Biochemist: An exposed loop phenylalanine stands out on our target, a Clostridium [ribosomal protein bS18]-alanine N-acetyltransferase. The target sequence is: MDNLSVENINENNIFGIEEISELSFHSPWSLESIKKELSNSYANYVVLKLQDKHIGFAGAWVIFDEAHITNIAIHPNYRGLGYSHIIMDALLEKCKNAGANSMTLEVRASNIAAQKLYEGYGFKVEGIRKNYYDNPKEDGYIMWKYDI

The starting nanobody, numbered sequentially, is: QVQLVESGGGLVQAGDSLRLSCAASGRTFSRSVMGWFRQALGKEREFVAVINGSGSRAYYTDSVKGRFTISRDNAKNTVYLQMNSLKPEDTAVYYCARRDRNRLLDFLQGSGVDYWGQGTQVTVSS

Here is the predicted structure of the unmutated complex.
């Protein structure tokens, strides 16, 4: 793992976020939307870099003492190699340093892999938002982790 | 049962100041997150400001930063919105809101408000 590092979001790595988003999401983030997160005072984003390549990112909005995870994504060529745990650890630490003592997220009911990752981090399902997701329409689970 | 009653609305001119009050009843006011929303004619209700239970931290929508201040007096079970440098685009019905159990992000989006007030009209003429 030589040259593996975690960066805060910045003017340079937003292009890596854009690429990962295009490869990962049905509705990718535009660069303009990513730039808005740069100036968002409650946004807390980390970018994982291996050598000269941005390979993952994660973010949350921390408002008062609650963190709400917005996105977690790993570049497709780097999935299944444990990098999601590195990104999750970094996001948790960043949110804790920003004053959060709890975290919450939404996840598709069908996304069992993500749910297992979150459960391994101590998140538990505490609510259901019916038809929360589109393309396809699907329930979203609300998961919480306390005492972070 | 929690009830929220807004007051202090009225007609003012651009550049004026106005202070809204929200009197709250019910238990555990000092532990609740309180906020202000507004709804202009023909538009969706939108987030304006939010304050934590102790009153030590507040967050504002971008269009009111530096002009509006949310505060609270836990001894009087009251939350305030001081509105300075008012603009015609601030014209709206202003609603007090209380969050007890819902996620804070859902509260800010207006979907997770546990209790709403009845609203008070603020009209800013040019």
């Amino acid at each position: 793992m030589d040259n593996l590092s975690v960066e805060n979001i910045n003017e340079n790595n937003i292009f890596g976020i854009e690429e990962i988003s295009e490869l990962s999401f049905h509705s990718p983030w535009s660069l303009e939307s990513i730039k808005k997160e740069l100036s968002n005072s409650y946004a807390n984003y980390v970018v994982l870099k291996l050598q000269d390549k941005h390979i993952g990112f994660a973010g949350a909005w921390v408002i008062f003492d609650e963190a709400h995870i917005t996105n977690i994504a790993i570049h497709p060529n780097y999935r299944g190699l444990g990098y999601s745990h590195i990104i999750m650890d970094a996001l948790l630490e960043k949110c804790k340093n920003a004053g959060a003592n709890s975290m919450t997220l939404e996840v598709r009911a069908s996304n069992i892999a993500a749910q297992k990752l979150y459960e391994g981090y101590g998140f538990k399902v505490e609510g259901i938002r019916k038809n929360y997701y589109d393309n396809p329409k699907e329930d979203g689970y609300i998961m919480w982790k306390y005492d972070i | 049962q929690v009830q929220l009653v807004e007051s202090g609305g009225g007609l003012v001119q651009a550049g004026d100041s106005l202070r809204l009050s929200c009197a709250a009843s019910g238990r555990t006011f000092s532990r609740s997150v309180m906020g202000w929303f507004r709804q202009a004619l023909g538009k969706e209700r939108e987030f304006v400001a939010v304050i934590n239970g102790s009153g030590s931290r507040a967050y504002y929508t971008d269009s009111v930063k530096g002009r509006f201040t949310i505060s609270r007096d836990n001894a009087k079970n009251t939350v305030y919105l001081q509105m300075n440098s008012l603009k015609p685009e601030d014209t709206a019905v202003y609603y007090c809101a209380r969050r007890d159990r819902n996620r804070l992000l859902d509260f800010l989006q207006g979907s997770g408000v546990d209790y709403w007030g009845q609203g008070t009209q603020v009209t800013v003429s040019s």

Structural biologist: That phenylalanine is target F64, surrounded by binder V33 from CDR1 and V50, N52 and R57 from CDR2, while CDR3 reaches across neighboring strands. All structures and binding changes here are predictions, not measurements. Each round mutates the template, the best binder so far.

Biochemist: What's the binding verdict on A58→G/L105→F?

Structural biologist: Unfavorable: predicted binding is much weaker. A58 in CDR2 only grazes target F64, while L105 in CDR3 rests on target W61 and H68. The variant has no reliable placement, so its contacts can't tell us why.

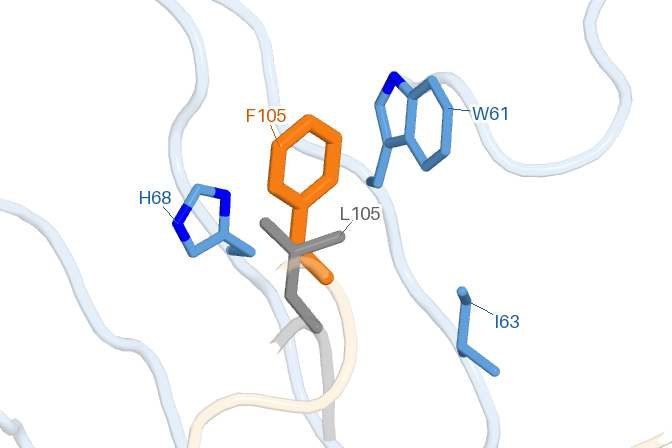
L105→F near target W61, I63 and H68, with the old side chain gray, the new orange and target residues blue. The close-ups each come from a single predicted structure, whose polar contacts are dashed; only those that persist from model to model count as bonds in the text.

Biochemist: Is binding preserved with V50→I/I51→E/R103→W?

Structural biologist: No, it's predicted to drop sharply. V50 and, marginally, I51 meet target F64. R103 in CDR3 lies against target T104, I142 and W144 and forms a salt bridge with target E106, which tryptophan cannot do. No convincing complex emerges.

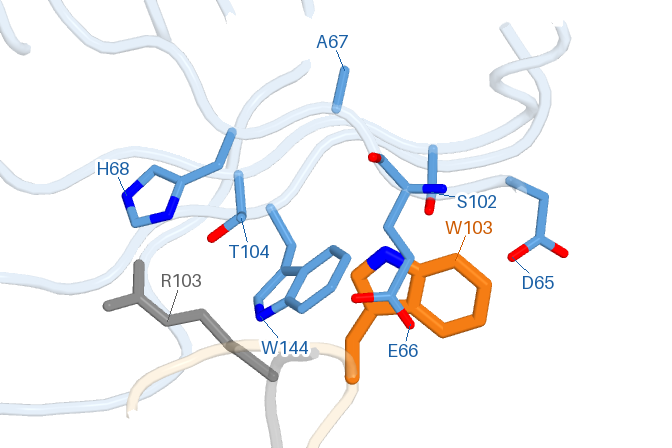
R103→W overlaid on the template's pose, near target H68, T104 and W144.

Biochemist: How does affinity change with N52→S/L105→F?

Structural biologist: Predicted affinity falls steeply, with no dependable pose. Serine may cover target F64 less well than N52, but L105→F recurs too, and neither is tested alone.

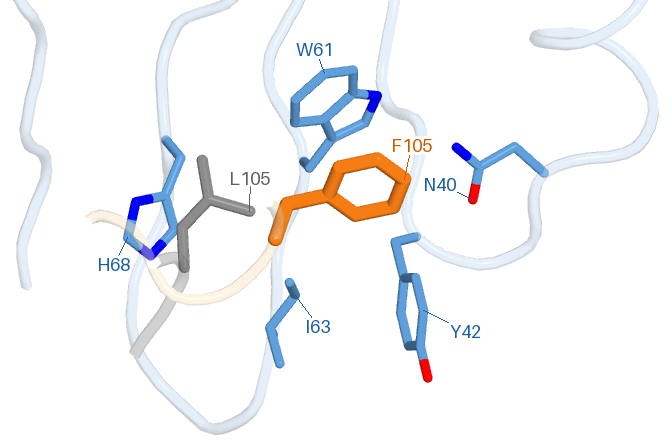
L105→F near target Y42, W61 and H68.

Biochemist: Does R57→T/R103→Q/L104→Q bind more tightly than the template?

Structural biologist: No; modelled binding is far weaker and the pose uncertain. L104 lies on target I63 and F64, its backbone hydrogen-bonded to target E66. Glutamine there is more polar, threonine shortens R57's reach toward target F64, and position 103 loses its charge. Any could matter.

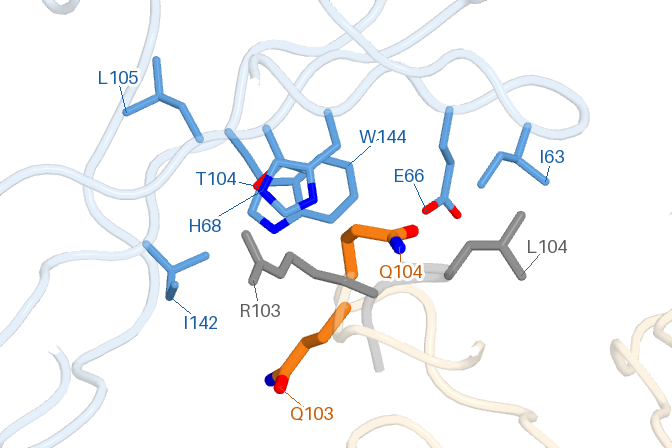
R103→Q/L104→Q overlaid on the template's pose, near target I63, E66 and W144.

Biochemist: Would I51→F/Y59→F make the binder worse or better?

Structural biologist: Much worse, by prediction, with no settled pose. Y59 in CDR2 leans on target Y42 and loses only its hydroxyl. Position 51 usually points into a nanobody's core, so a ring there might disturb CDR2.

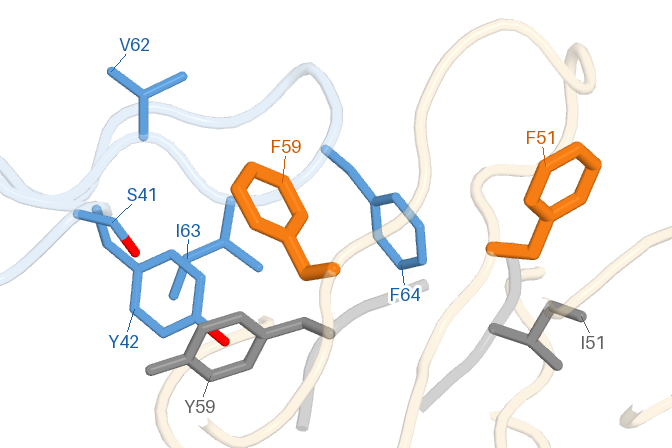
I51→F/Y59→F near target Y42, I63 and F64.

Biochemist: Is binding gained or reduced with I51→V/R57→F/L108→V?

Structural biologist: Greatly reduced in the prediction. Positions 51 and 57 change beside target F64, and valine may fall short of target I63, which L108 in CDR3 touches. Without a trustworthy pose, that's conjecture.

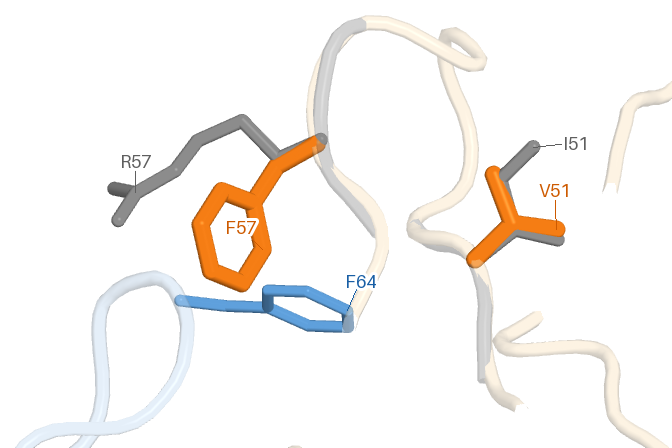
I51→V/R57→F overlaid on the template's pose, near target F64.

Biochemist: What's the verdict on N52→S/R103→I?

Structural biologist: Unfavorable: much weaker computed binding, and no firm placement. Isoleucine is hydrophobic like arginine's stem but cannot pair with target E106. The smaller serine beside target F64 could contribute too.

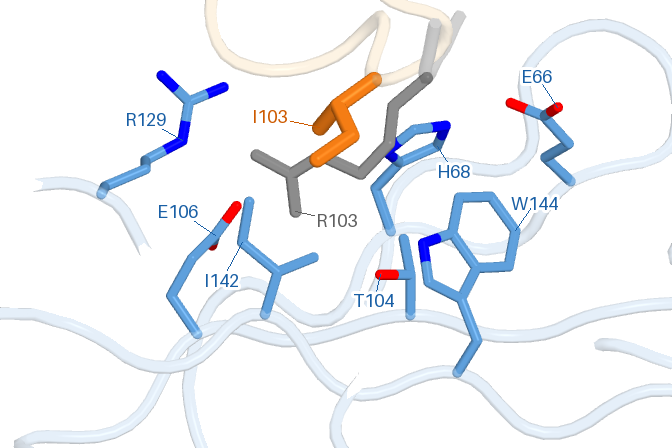
R103→I near target E106, I142 and W144.

Biochemist: Does R57→G/D106→S preserve binding?

Structural biologist: No, predicted binding is heavily reduced and the pose unresolved. Glycine leaves no side chain to cover target F64, and serine cannot keep the salt bridge from CDR3's D106 to target R129.

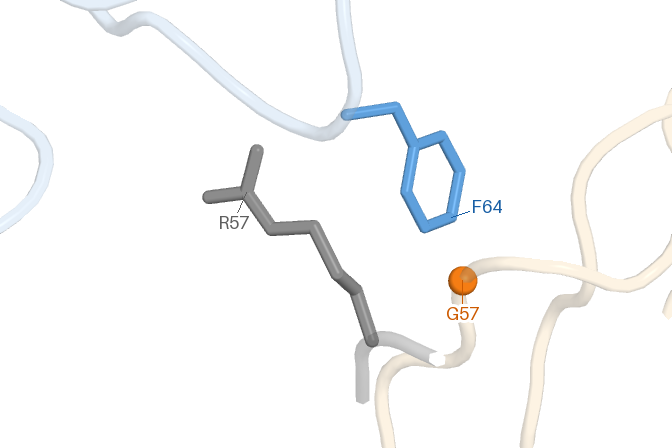
R57→G beside target F64.

Biochemist: Describe the affinity change from R57→K/L105→H.

Structural biologist: Predicted affinity plunges, with no credible pose. Lysine keeps the charge but lacks arginine's flat end for lying against target F64; histidine replaces leucine by target W61 and H68. I can't separate their effects.

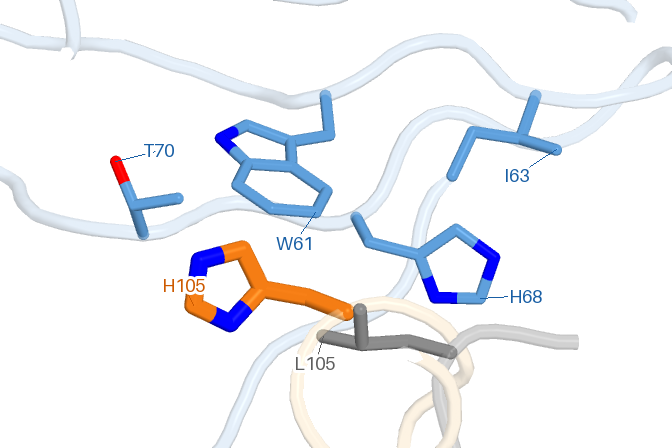
L105→H near target W61, H68 and T70.

Biochemist: Does I51→N/L105→I bind more tightly?

Structural biologist: Yes, it's predicted to, and it becomes the template. N51 still just brushes target F64, and I105 keeps leucine's partners, target W61 and H68. Isoleucine may fit those rings better, but the unchanged contacts don't explain the gain.

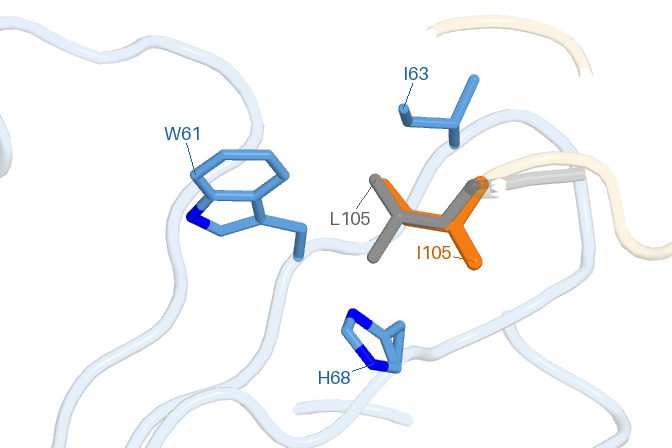
L105→I near target W61, I63 and H68.

Biochemist: Would I105→R/S111→E be worse or better?

Structural biologist: Far worse in the model, with no reliable pose. Arginine replaces the isoleucine on target W61 and H68, and glutamate adds charge at a CDR3 position lacking any steady target contact. Which matters is unclear.

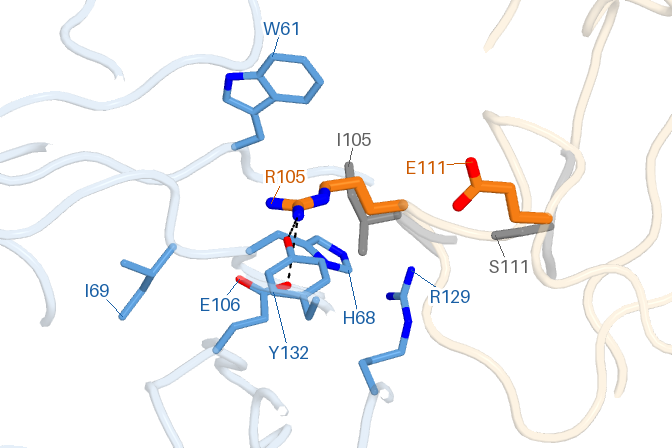
I105→R/S111→E near target W61, H68, E106 and R129.

Biochemist: Is binding gained or reduced with V50→Y/Y59→E/R99→S?

Structural biologist: Sharply reduced, by prediction, and the placement is doubtful. Tyrosine may crowd target F64, position 59 loses the ring now touching target Y42, I63 and F64, and serine forfeits the salt bridge from CDR3's R99 to target E66.

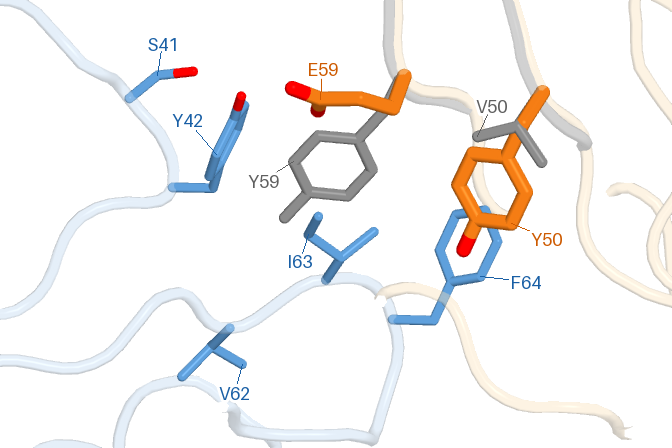
V50→Y/Y59→E overlaid on the template's pose, near target Y42 and F64.

Biochemist: What's the verdict on V50→I/N51→I?

Structural biologist: Favorable: stronger predicted binding, so this is the new template. I50 keeps valine's contact with target F64, its extra carbon perhaps filling space there. The restored I51 stays peripheral, though it may steady the core. Binder L104 also now presses against target E66.

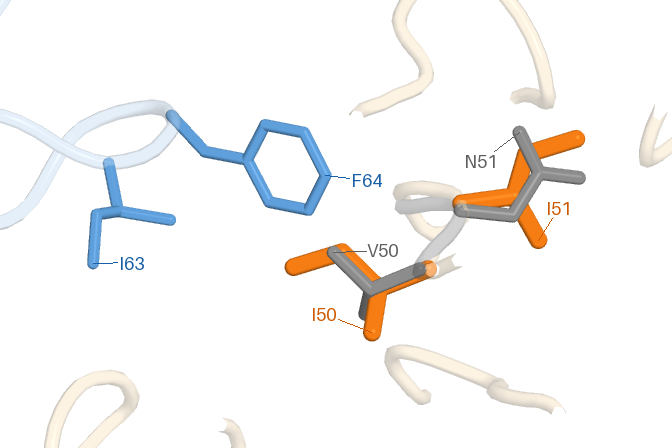
V50→I/N51→I near target I63 and F64.

Biochemist: Is binding preserved with I50→V/Y59→D/R103→I?

Structural biologist: No, modelled binding drops greatly, leaving no convincing pose. Position 50 shrinks beside target F64, and aspartate replaces the ring on target Y42. Isoleucine can keep neither R103's salt bridge to target E106 nor its current hydrogen bond to target T104.

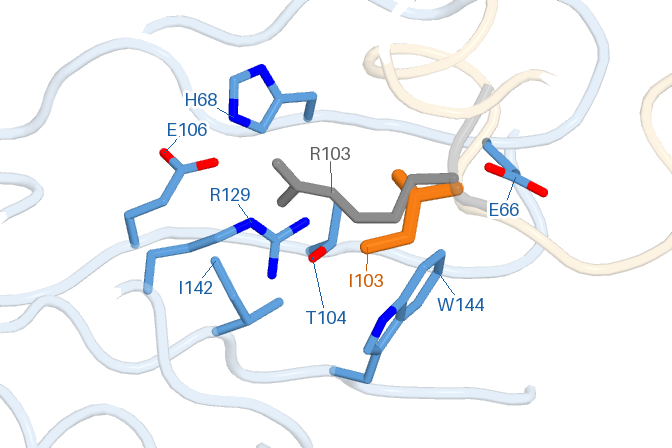
R103→I overlaid on the template's pose, near target T104, E106 and W144.

Biochemist: How does affinity respond to I51→R/N52→S/R99→Y?

Structural biologist: Predicted affinity falls a long way, and the pose is uncertain. Arginine may bury a charge, serine offers target F64 less surface, and tyrosine cannot form R99's salt bridge to target E66.

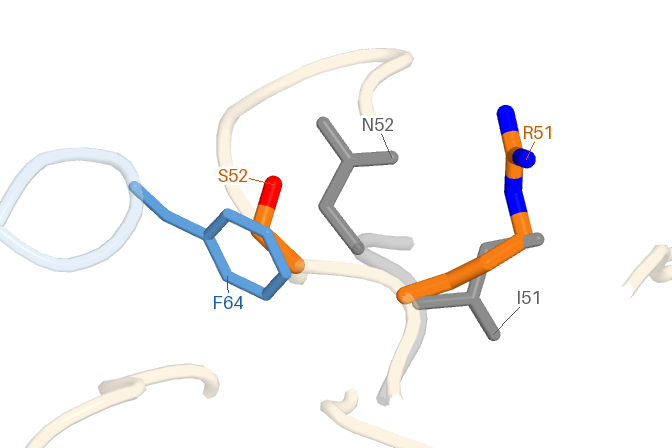
I51→R/N52→S overlaid on the template's pose, near target F64.

Biochemist: Does Y59→D/I105→Y/Q109→M bind more tightly?

Structural biologist: Yes, in the prediction, and it takes over as template. D59 stays against target Y42 and adds a hydrogen bond to it. Y105 keeps target W61 and H68, so a ring can fit there. M109 in CDR3 reaches target W61, where glutamine had no lasting contact. Binder L108 picks up target Y42, and R103 gains target H68 but loses its hydrogen bond to target T104. No mutation earns sole credit, though Y59→D's earlier poor showing evidently depended on its context.

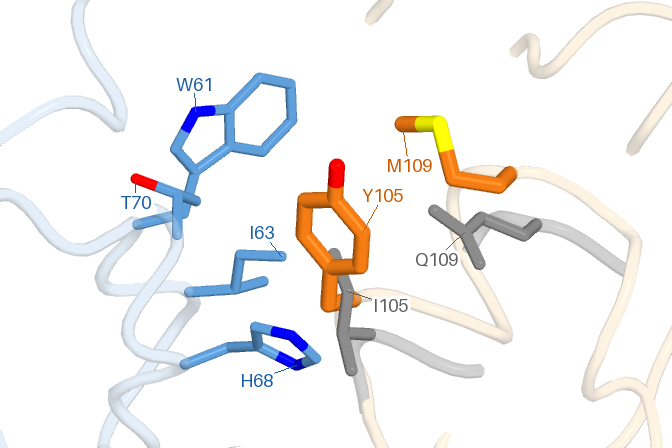
I105→Y/Q109→M near target W61, I63 and H68.

Biochemist: Would R103→Q/M109→W be worse or better?

Structural biologist: Much worse, as computed, with no dependable pose. Glutamine again removes the charge facing target E106, and rigid tryptophan may not settle against target W61 as flexible methionine does.

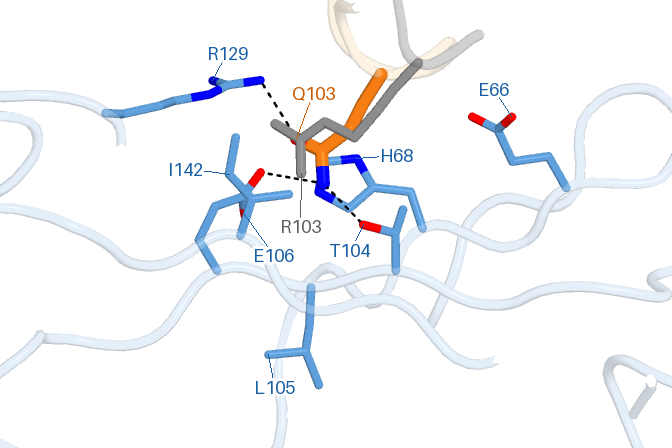
R103→Q near target H68, E106 and I142.

Biochemist: Is binding gained or reduced with L104→Y/Y105→R?

Structural biologist: Neither; predicted binding is about the same, so the template stays. Y104 retains leucine's contacts, including the backbone hydrogen bond. R105 keeps target W61 and H68 and adds target T70, so arginine can fit here. Binder D59 gains target F64, and R103 gains hydrogen bonds to target E66 and T104 but leaves target H68. R99 loses its salt bridge to target E66. These shifts may cancel out.

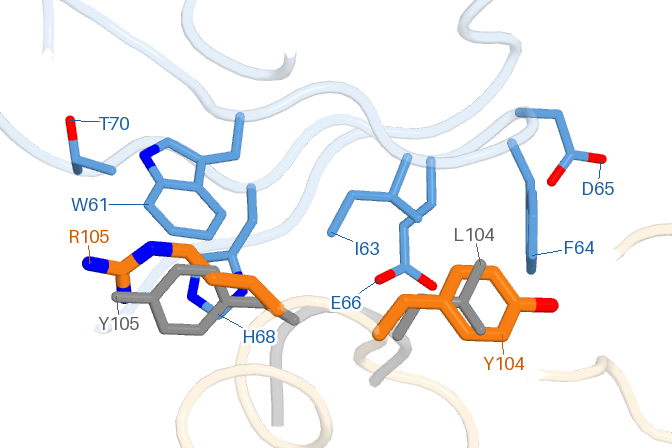
L104→Y/Y105→R near target W61, F64, E66, H68 and T70.

Biochemist: Which design is best overall?

Structural biologist: The one from round sixteen, carrying V50→I/Y59→D/L105→Y/Q109→M relative to the start. It has a confidently modelled interface and far better predicted binding. Its sequence is: QVQLVESGGGLVQAGDSLRLSCAASGRTFSRSVMGWFRQALGKEREFVAIINGSGSRADYTDSVKGRFTISRDNAKNTVYLQMNSLKPEDTAVYYCARRDRNRLYDFLMGSGVDYWGQGTQVTVSS

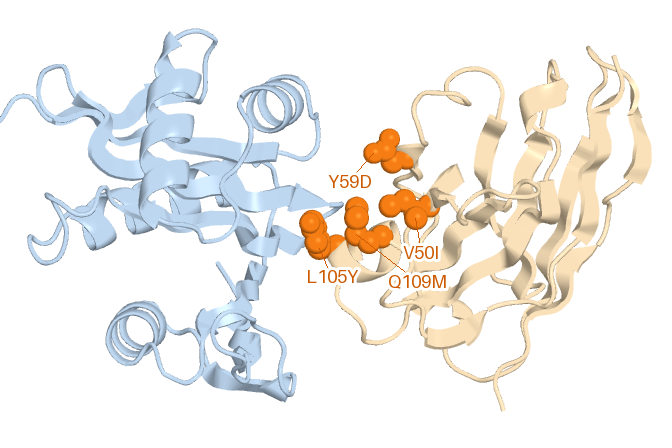
The final complex, target pale blue and binder pale orange, with side chains differing from the start as orange spheres.

Biochemist: So what does this target want?

Structural biologist: The predictions favor enclosing target F64 with binder V33, I50, N52, R57 and L104, with R57 also hydrogen-bonding to its backbone. They favor hydrophobic cover for target W61 and I63 from Y105, M109 and L108, though 105 accepts varied side chains and 104 can take tyrosine. Target Y42 suits a hydrogen-bonding partner such as D59, and target E66 and E106 pair with binder R99 and R103.

Above all, the predictions favor keeping R103, with its long stem against target I142 and W144 and its charge at target E106, despite target R129 nearby. Avoid replacing it, N52 or R57, or putting charge at 51. Every such variant fares far worse in the models, although always alongside other mutations, so each warning remains an inference.